Q: The target is a DUF6404 family protein from Vibrio.

Target sequence: MSNNFDVKYKNAKNELKSKGIKVVVYVELLNKFGLKIKPFHYDGFMCNVVKIYPAWLFIFYVFSLINSNNYYLYELFFYPLVCSIILSFFYFYQRVSKNIKKWEDL

Starting minibinder: DEEEEEDEEMRKARMMPMKLLYKVFYIMILRMIIRLKKEIKKIEEEEEENGDEDSEEEARRRIEELIEETIRKMILIRILGLIFMLLMLN

The two are predicted to dock like this:
């Protein structure tokens, strides 16, 4: 029962919607491919950083290809880290501010 | 009334990650401009060393192409960055 991802995900979407929070498109896209990712509001700060980082790494890699020969290595790896931390902090703040339930209680 | 004030502070806090993410992209664009200036200066130094009138015209054309290319790259990066931010925040 507590491991039934699809039931808990549906409940999480309903809770977020009732509190005026839209489900993040990135999470919905990943779950469409079968990855079963919790909405960021129900996960820990560091776990969210890890989950968000590949997305930012991808876009900054695309930027490095556009800028070929003028792109430093730290720009490729550091900027995605900073962006991931900013977003993870935002979701942590929303979780605390809206008093969102724990994943286990869904 | 306190609950409404807390909601307003939350709305203001939600705008902060957008501003911070824009600042990251702004810094990246600024660094592209700095690199462009360095490349232009290098081309001008190469033209000065050769002193040929044909090399002067070629250097000017290279500089114009470099500026236009860099502007197109900045526009593309800005558009892609905005789309990606919307994907990650919505």
């Amino acid at each position: 029962m507590s491991n039934n991802f699809d039931v808990k995900y549906k409940n999480a979407k309903n809770e977020l919607k009732s509190k005026g929070i839209k489900v993040v498109v990135y999470v919905e896209l990943l779950n469409k491919f079968g990855l079963k990712i919790k909405p960021f509001h129900y996960d820990g700060f560091m776990c969210n950083v890890v989950k968000i980082y590949p997305a930012w790494l991808f876009i900054f890699y695309v930027f490095s290809l556009i800028n070929s020969n003028n792109y430093y290595l730290y720009e490729l790896f550091f900027y995605p880290l900073v962006c991931s931390i900013i977003l993870s902090f935002f979701y942590f703040y929303q979780r605390v501010s809206k008093n969102i339930k724990k994943w286990e209680d869904l | 009334d306190e609950e409404e004030e807390e909601d307003e502070e939350m709305r203001k806090a939600r705008m902060m990650p957008m501003k911070l993410l824009y600042k990251v992209f702004y810094i990246m664009i600024l660094r592209m401009i700095i690199r462009l200036k360095k490349e232009i200066k290098k081309i001008e130094e190469e033209e000065e060393e050769n002193g040929d009138e044909d090399s002067e015209e070629e250097a000017r054309r290279r500089i114009e192409e470099l500026i236009e290319e860099t502007i197109r790259k900045m526009i593309l990066i800005r558009i892609l960055g905005l789309i990606f931010m919307l994907l990650m925040l919505n």

A: All structures and outcomes here are computed predictions; nothing has been measured.

Q: What does M16→Y/E39→D/L87→A/M88→V do to the binder?

A: It ranks lower than the starting design, which remains the parent. A87 trades packing on target V25 for backbone hydrogen bonds with target V25 and Y26. V88 loses methionine's contacts with target Y26, A55 and W56, so valine may be too short here.

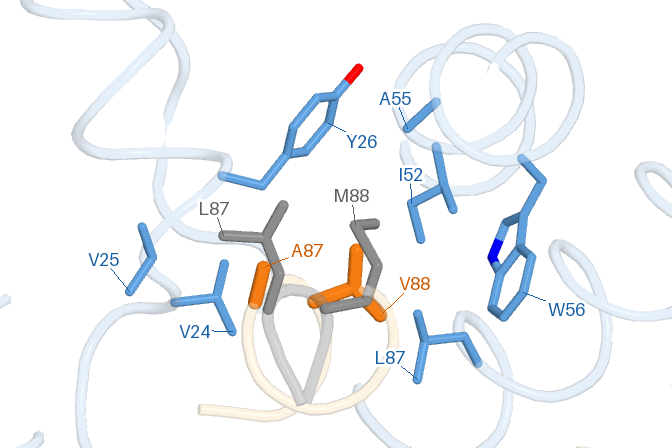
Binder M88→V/L87→A is shown with old side chains gray, new ones orange, and target residues including V25, Y26 and W56 blue. Only one of the repeated predictions is pictured each time, with dashes for its possible hydrogen bonds; the text counts only contacts that most of the models share.

Q: How about R14→E/E39→V/K73→T/M85→F?

A: Predicted binding is weaker. E14 exchanges packing on target F90 for a salt bridge with target K98, while T73 meets target N67 instead of I66. Binder F25 also loses target F63. No single mutation can be blamed.

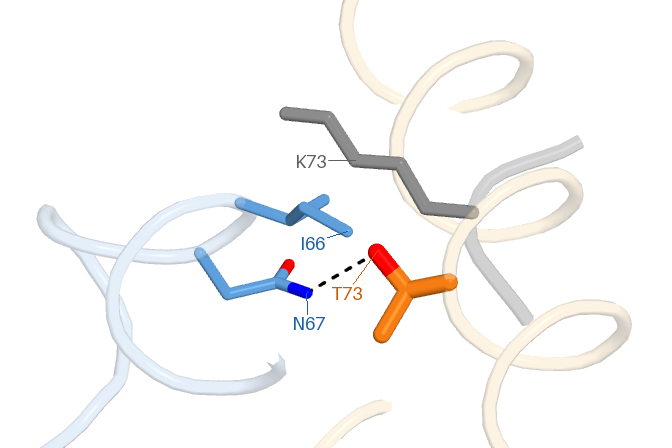
Binder K73→T appears with target I66 and N67.

Q: And A13→W/F84→V?

A: The modelled interface deteriorates. W13 rests against target Y93, as alanine does. V84 keeps target W56 and I59 but loses A55, suggesting that the larger phenyl ring fills this hydrophobic patch better.

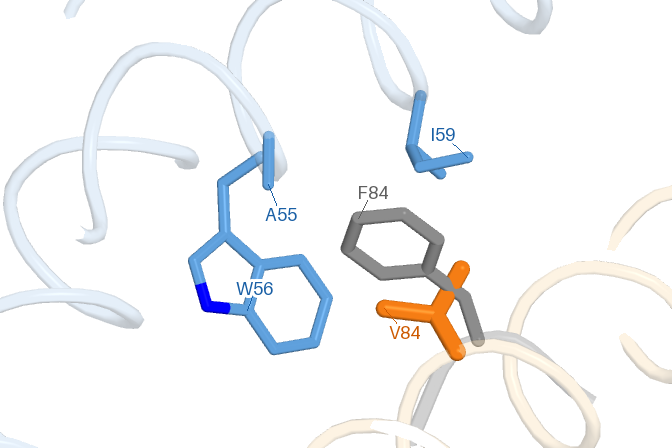
Binder F84→V is drawn with target A55, W56 and I59.

Q: What follows from M32→K/K73→P/I77→R/L87→I?

A: It ranks far lower, with no reliable placement on the target. In the parent, K73 and I77 both touch target I66, and I77 also meets target F63. Proline may distort the binder's second helix, while arginine would bring charge to a nonpolar surface.

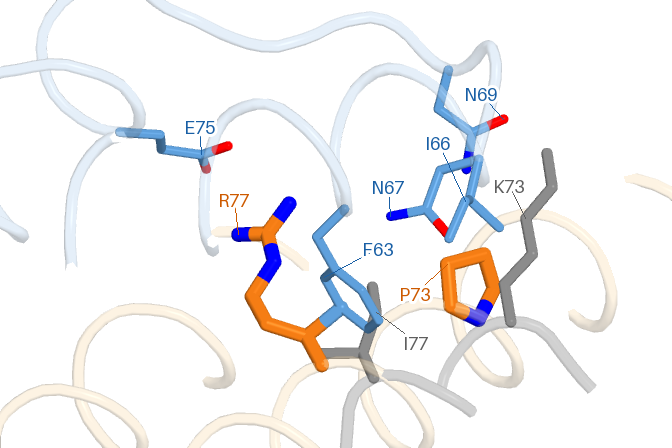
Binder I77→R/K73→P appears with target F63, I66 and N67.

Q: What about V24→G/R31→F/F84→Y/L87→W?

A: This is predicted to impair binding severely, leaving the pose uncertain. Glycine removes the side chain lying against target Y79 and C83, and phenylalanine cannot reproduce R31's salt bridge to target E75. Either loss could matter, as could the added bulk at 84 and 87.

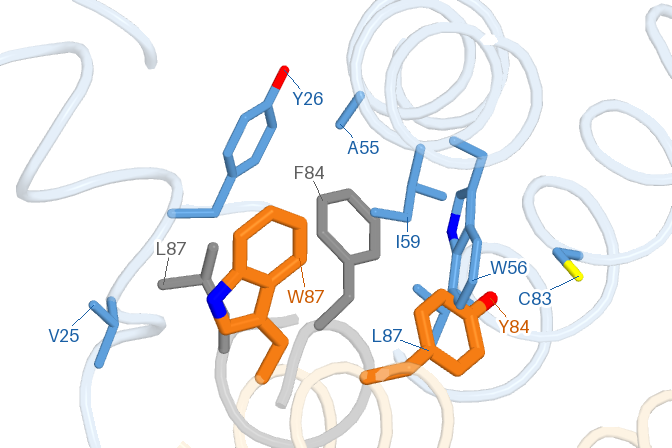
Binder L87→W/F84→Y is overlaid on the parent's pose beside target V25, Y26 and W56.

Q: How does M10→K/L20→N/E39→I/L80→K fare?

A: Predicted binding is much weaker, and no dependable arrangement emerges. The parent's L20 and L80 contact target I86 and F63 respectively; polar or charged replacements plausibly suit those greasy partners poorly.

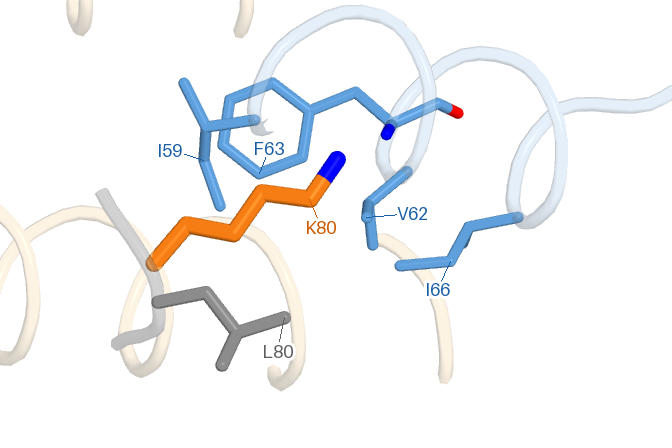
Binder L80→K is superimposed on the parent's pose near target I59, V62, F63 and I66.

Q: What happens with R31→K/I77→V?

A: The variant ranks lower. K31 preserves the salt bridge with target E75 but loses the hydrogen bond to target Y74, while V77 still reaches target F63 and I66. Charge alone may not replace arginine's branched hydrogen-bonding group.

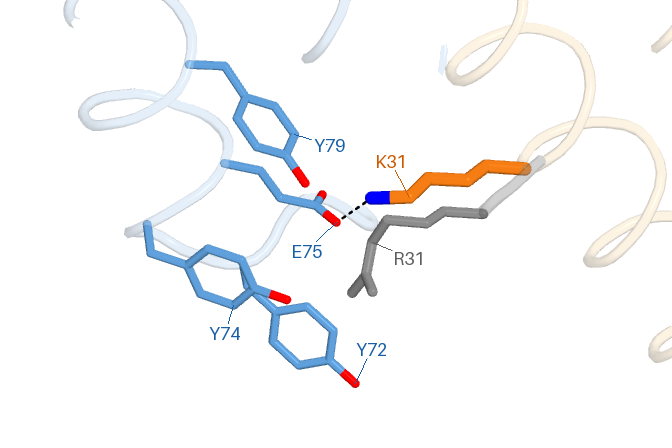
Binder R31→K is shown among target Y72, Y74, E75 and Y79.

Q: And L21→G/M28→L/F84→M/N90→D?

A: It is predicted to destabilize the complex greatly, with no trustworthy pose. The parent's L21 nestles against target W56, C83 and I86, where glycine would probably leave a cavity. Binder N90 bonds to target V25 through its backbone, which aspartate could in principle still do.

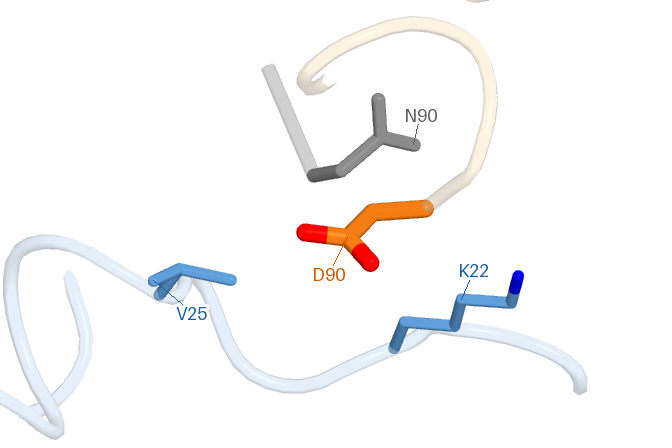
Binder N90→D is laid onto the parent's pose beside target K22 and V25.

Q: What does L20→A/I77→A do?

A: The modelled interface deteriorates. A20 still touches target I86, and A77 keeps target F63 but loses I66. Alanine suits a helix, yet probably covers these hydrophobic residues less fully.

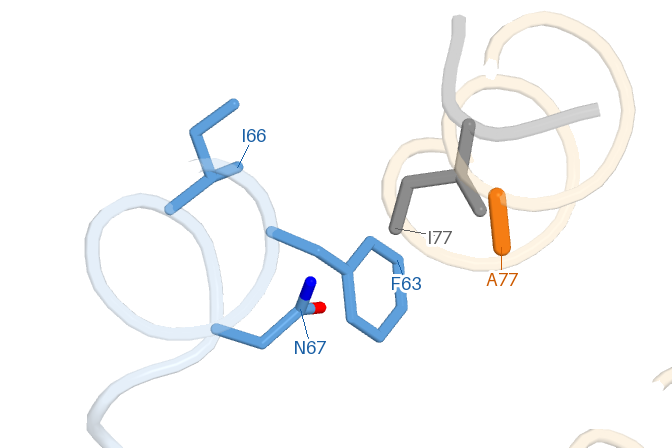
Binder I77→A appears with target F63, I66 and N67.

Q: How about V24→Q/E39→R?

A: Predicted binding weakens. Q24 retains target Y79 but loses C83, and R39 finds no lasting partner. A polar amide may fit less well than compact valine at 24.

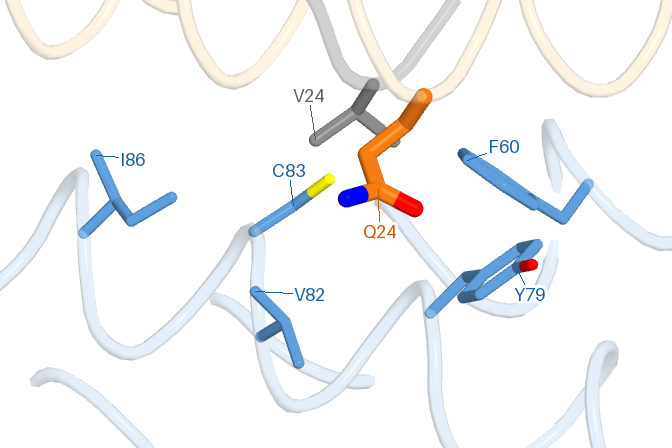
Binder V24→Q is drawn with target Y79, V82 and C83.

Q: What comes of L20→F/M28→D/L80→F/F84→L?

A: It ranks much lower and cannot be placed with confidence. The parent's M28 sits among target F60, F63 and Y79. Burying aspartate among those rings would likely be costly, though the other mutations also alter packing positions.

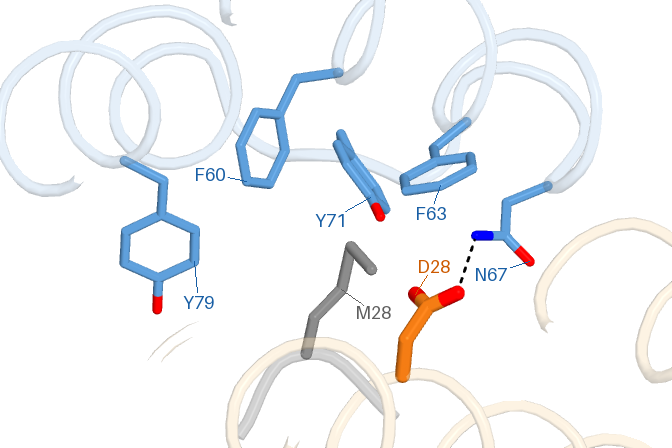
Binder M28→D appears with target F60, F63 and Y79.

Q: And I33→S/R35→N?

A: The modelled interface improves, and this variant becomes the parent. N35 gives up arginine's salt bridge with target E75 and hydrogen-bonds to target N70. Binder R31 gains hydrogen bonds to that same asparagine, and binder M28 shifts from target Y79 to E75. The shorter side chain may make room for R31, although S33, which has no steady target contact, could contribute indirectly.

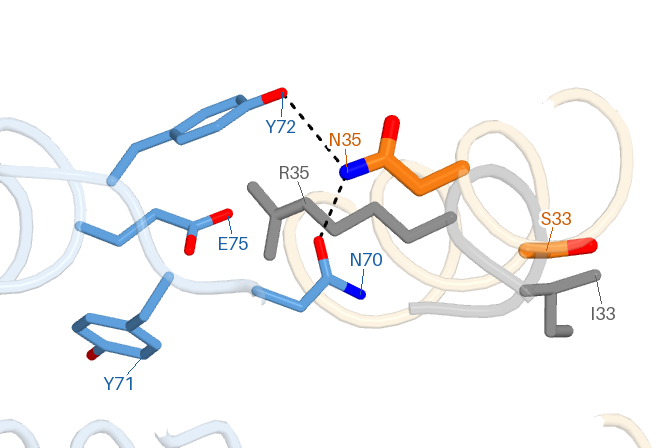
Binder R35→N/I33→S is shown with target N70, Y72 and E75.

Q: What about R14→S/R31→Y/L80→I/L87→Y?

A: Predicted binding is far weaker than the new parent's, and the pose is unresolved. Tyrosine cannot supply R31's salt bridge with target E75 and may disrupt the bonds to target N70, but its effect is not isolated.

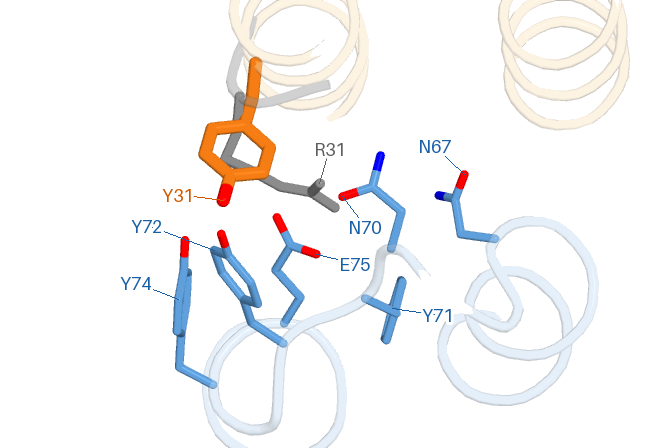
Binder R31→Y is overlaid on the parent's pose near target N70, Y72 and E75.

Q: How does R31→M/L80→I compare?

A: The modelled interface deteriorates sharply. The binder shifts, and neither M31 nor I80 holds a steady contact. Losing arginine's links to target N70, Y72 and E75 is a plausible cause.

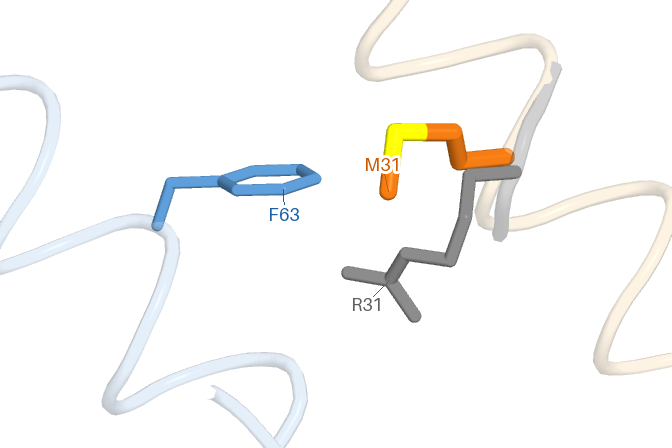
Binder R31→M appears with target F63, with the parent laid onto the new pose.

Q: And R14→H/K73→R?

A: It ranks about the same, so the parent stays. H14 only grazes target F90, like the arginine it replaces. R73 keeps packing on target I66, adds a hydrogen bond to its backbone and reaches target N67, without evident benefit.

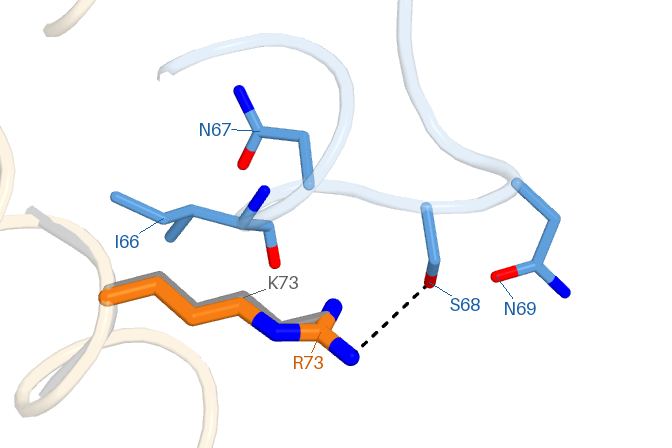
Binder K73→R is drawn with target I66 and N67.

Q: What happens with D1→S/M16→I/L36→A/L80→I?

A: This is predicted to improve binding and becomes the parent. I80 settles against target F63, which leucine only brushes, while S1, I16 and A36 make no steady target contact. Binder M88 gains target F40 and loses A55 and W56. Isoleucine's branching may fit better, but the credit cannot be separated. Its presence here also points to R31 replacement as the likelier problem in the earlier variants containing I80.

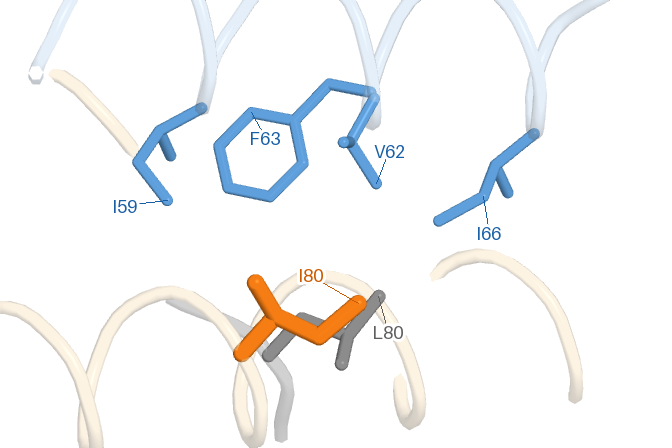
Binder L80→I is shown with target I59, V62, F63 and I66.

Q: What does L66→I/I77→V do?

A: Predicted binding is essentially unchanged, and the parent is kept. Binder position 66 has no steady target contact either way; V77 holds target F63 but loses target I66. This tolerance suggests that lysine was the liability in R31→K/I77→V, though the parent differs.

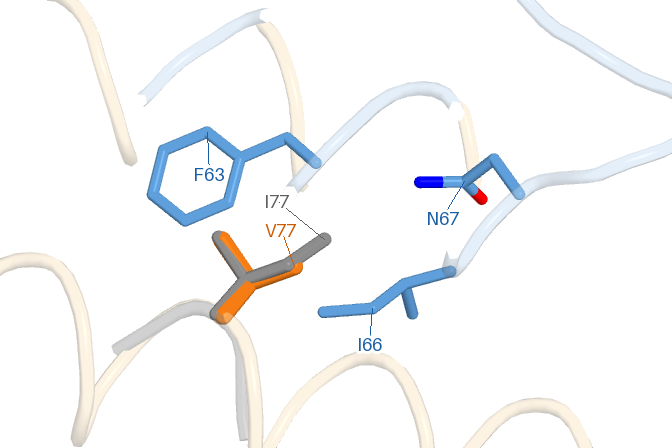
Binder I77→V appears with target F63, I66 and N67.

Q: Which design ranks highest overall?

A: The one carrying D1→S/M16→I/I33→S/R35→N/L36→A/L80→I. It ranks far higher than the start, and its interface is confidently predicted.

Final sequence: SEEEEEDEEMRKARMIPMKLLYKVFYIMILRMSINAKKEIKKIEEEEEENGDEDSEEEARRRIEELIEETIRKMILIRIIGLIFMLLMLN

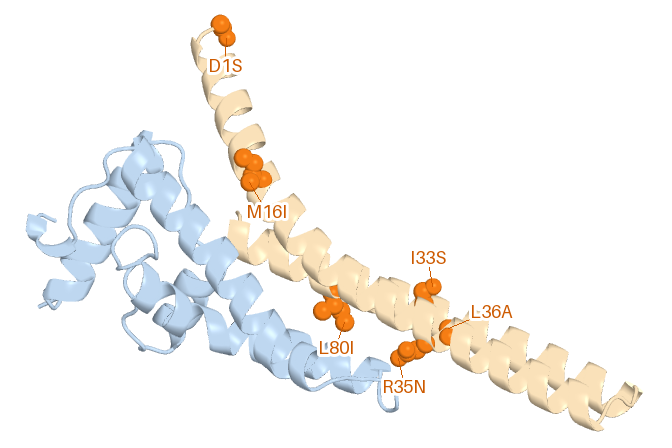
The final complex shows the target in pale blue and the binder in pale orange, with side chains that differ from the start as orange spheres.

Q: What does this target want from a binder?

A: The predictions favor a long hydrophobic face with a polar anchor. On the binder's first helix, nonpolar L20, L21 and V24 cover the patch around target C83 and I86, while F25 and M28 meet target F60 and F63. On the second, branched I77 and I80 suit target F63, aromatic F84 suits target A55, W56 and I59, and long M88 reaches target Y26 and F40.

For the anchor, they favor arginine at binder position 31, linking target N70 and E75, with asparagine nearby at 35. They disfavor replacing that arginine, putting polar or charged groups in the hydrophobic face, shrinking its side chains substantially, or placing glycine or proline in the contacting helices. Because every variant combines mutations, these preferences for individual positions remain inferences.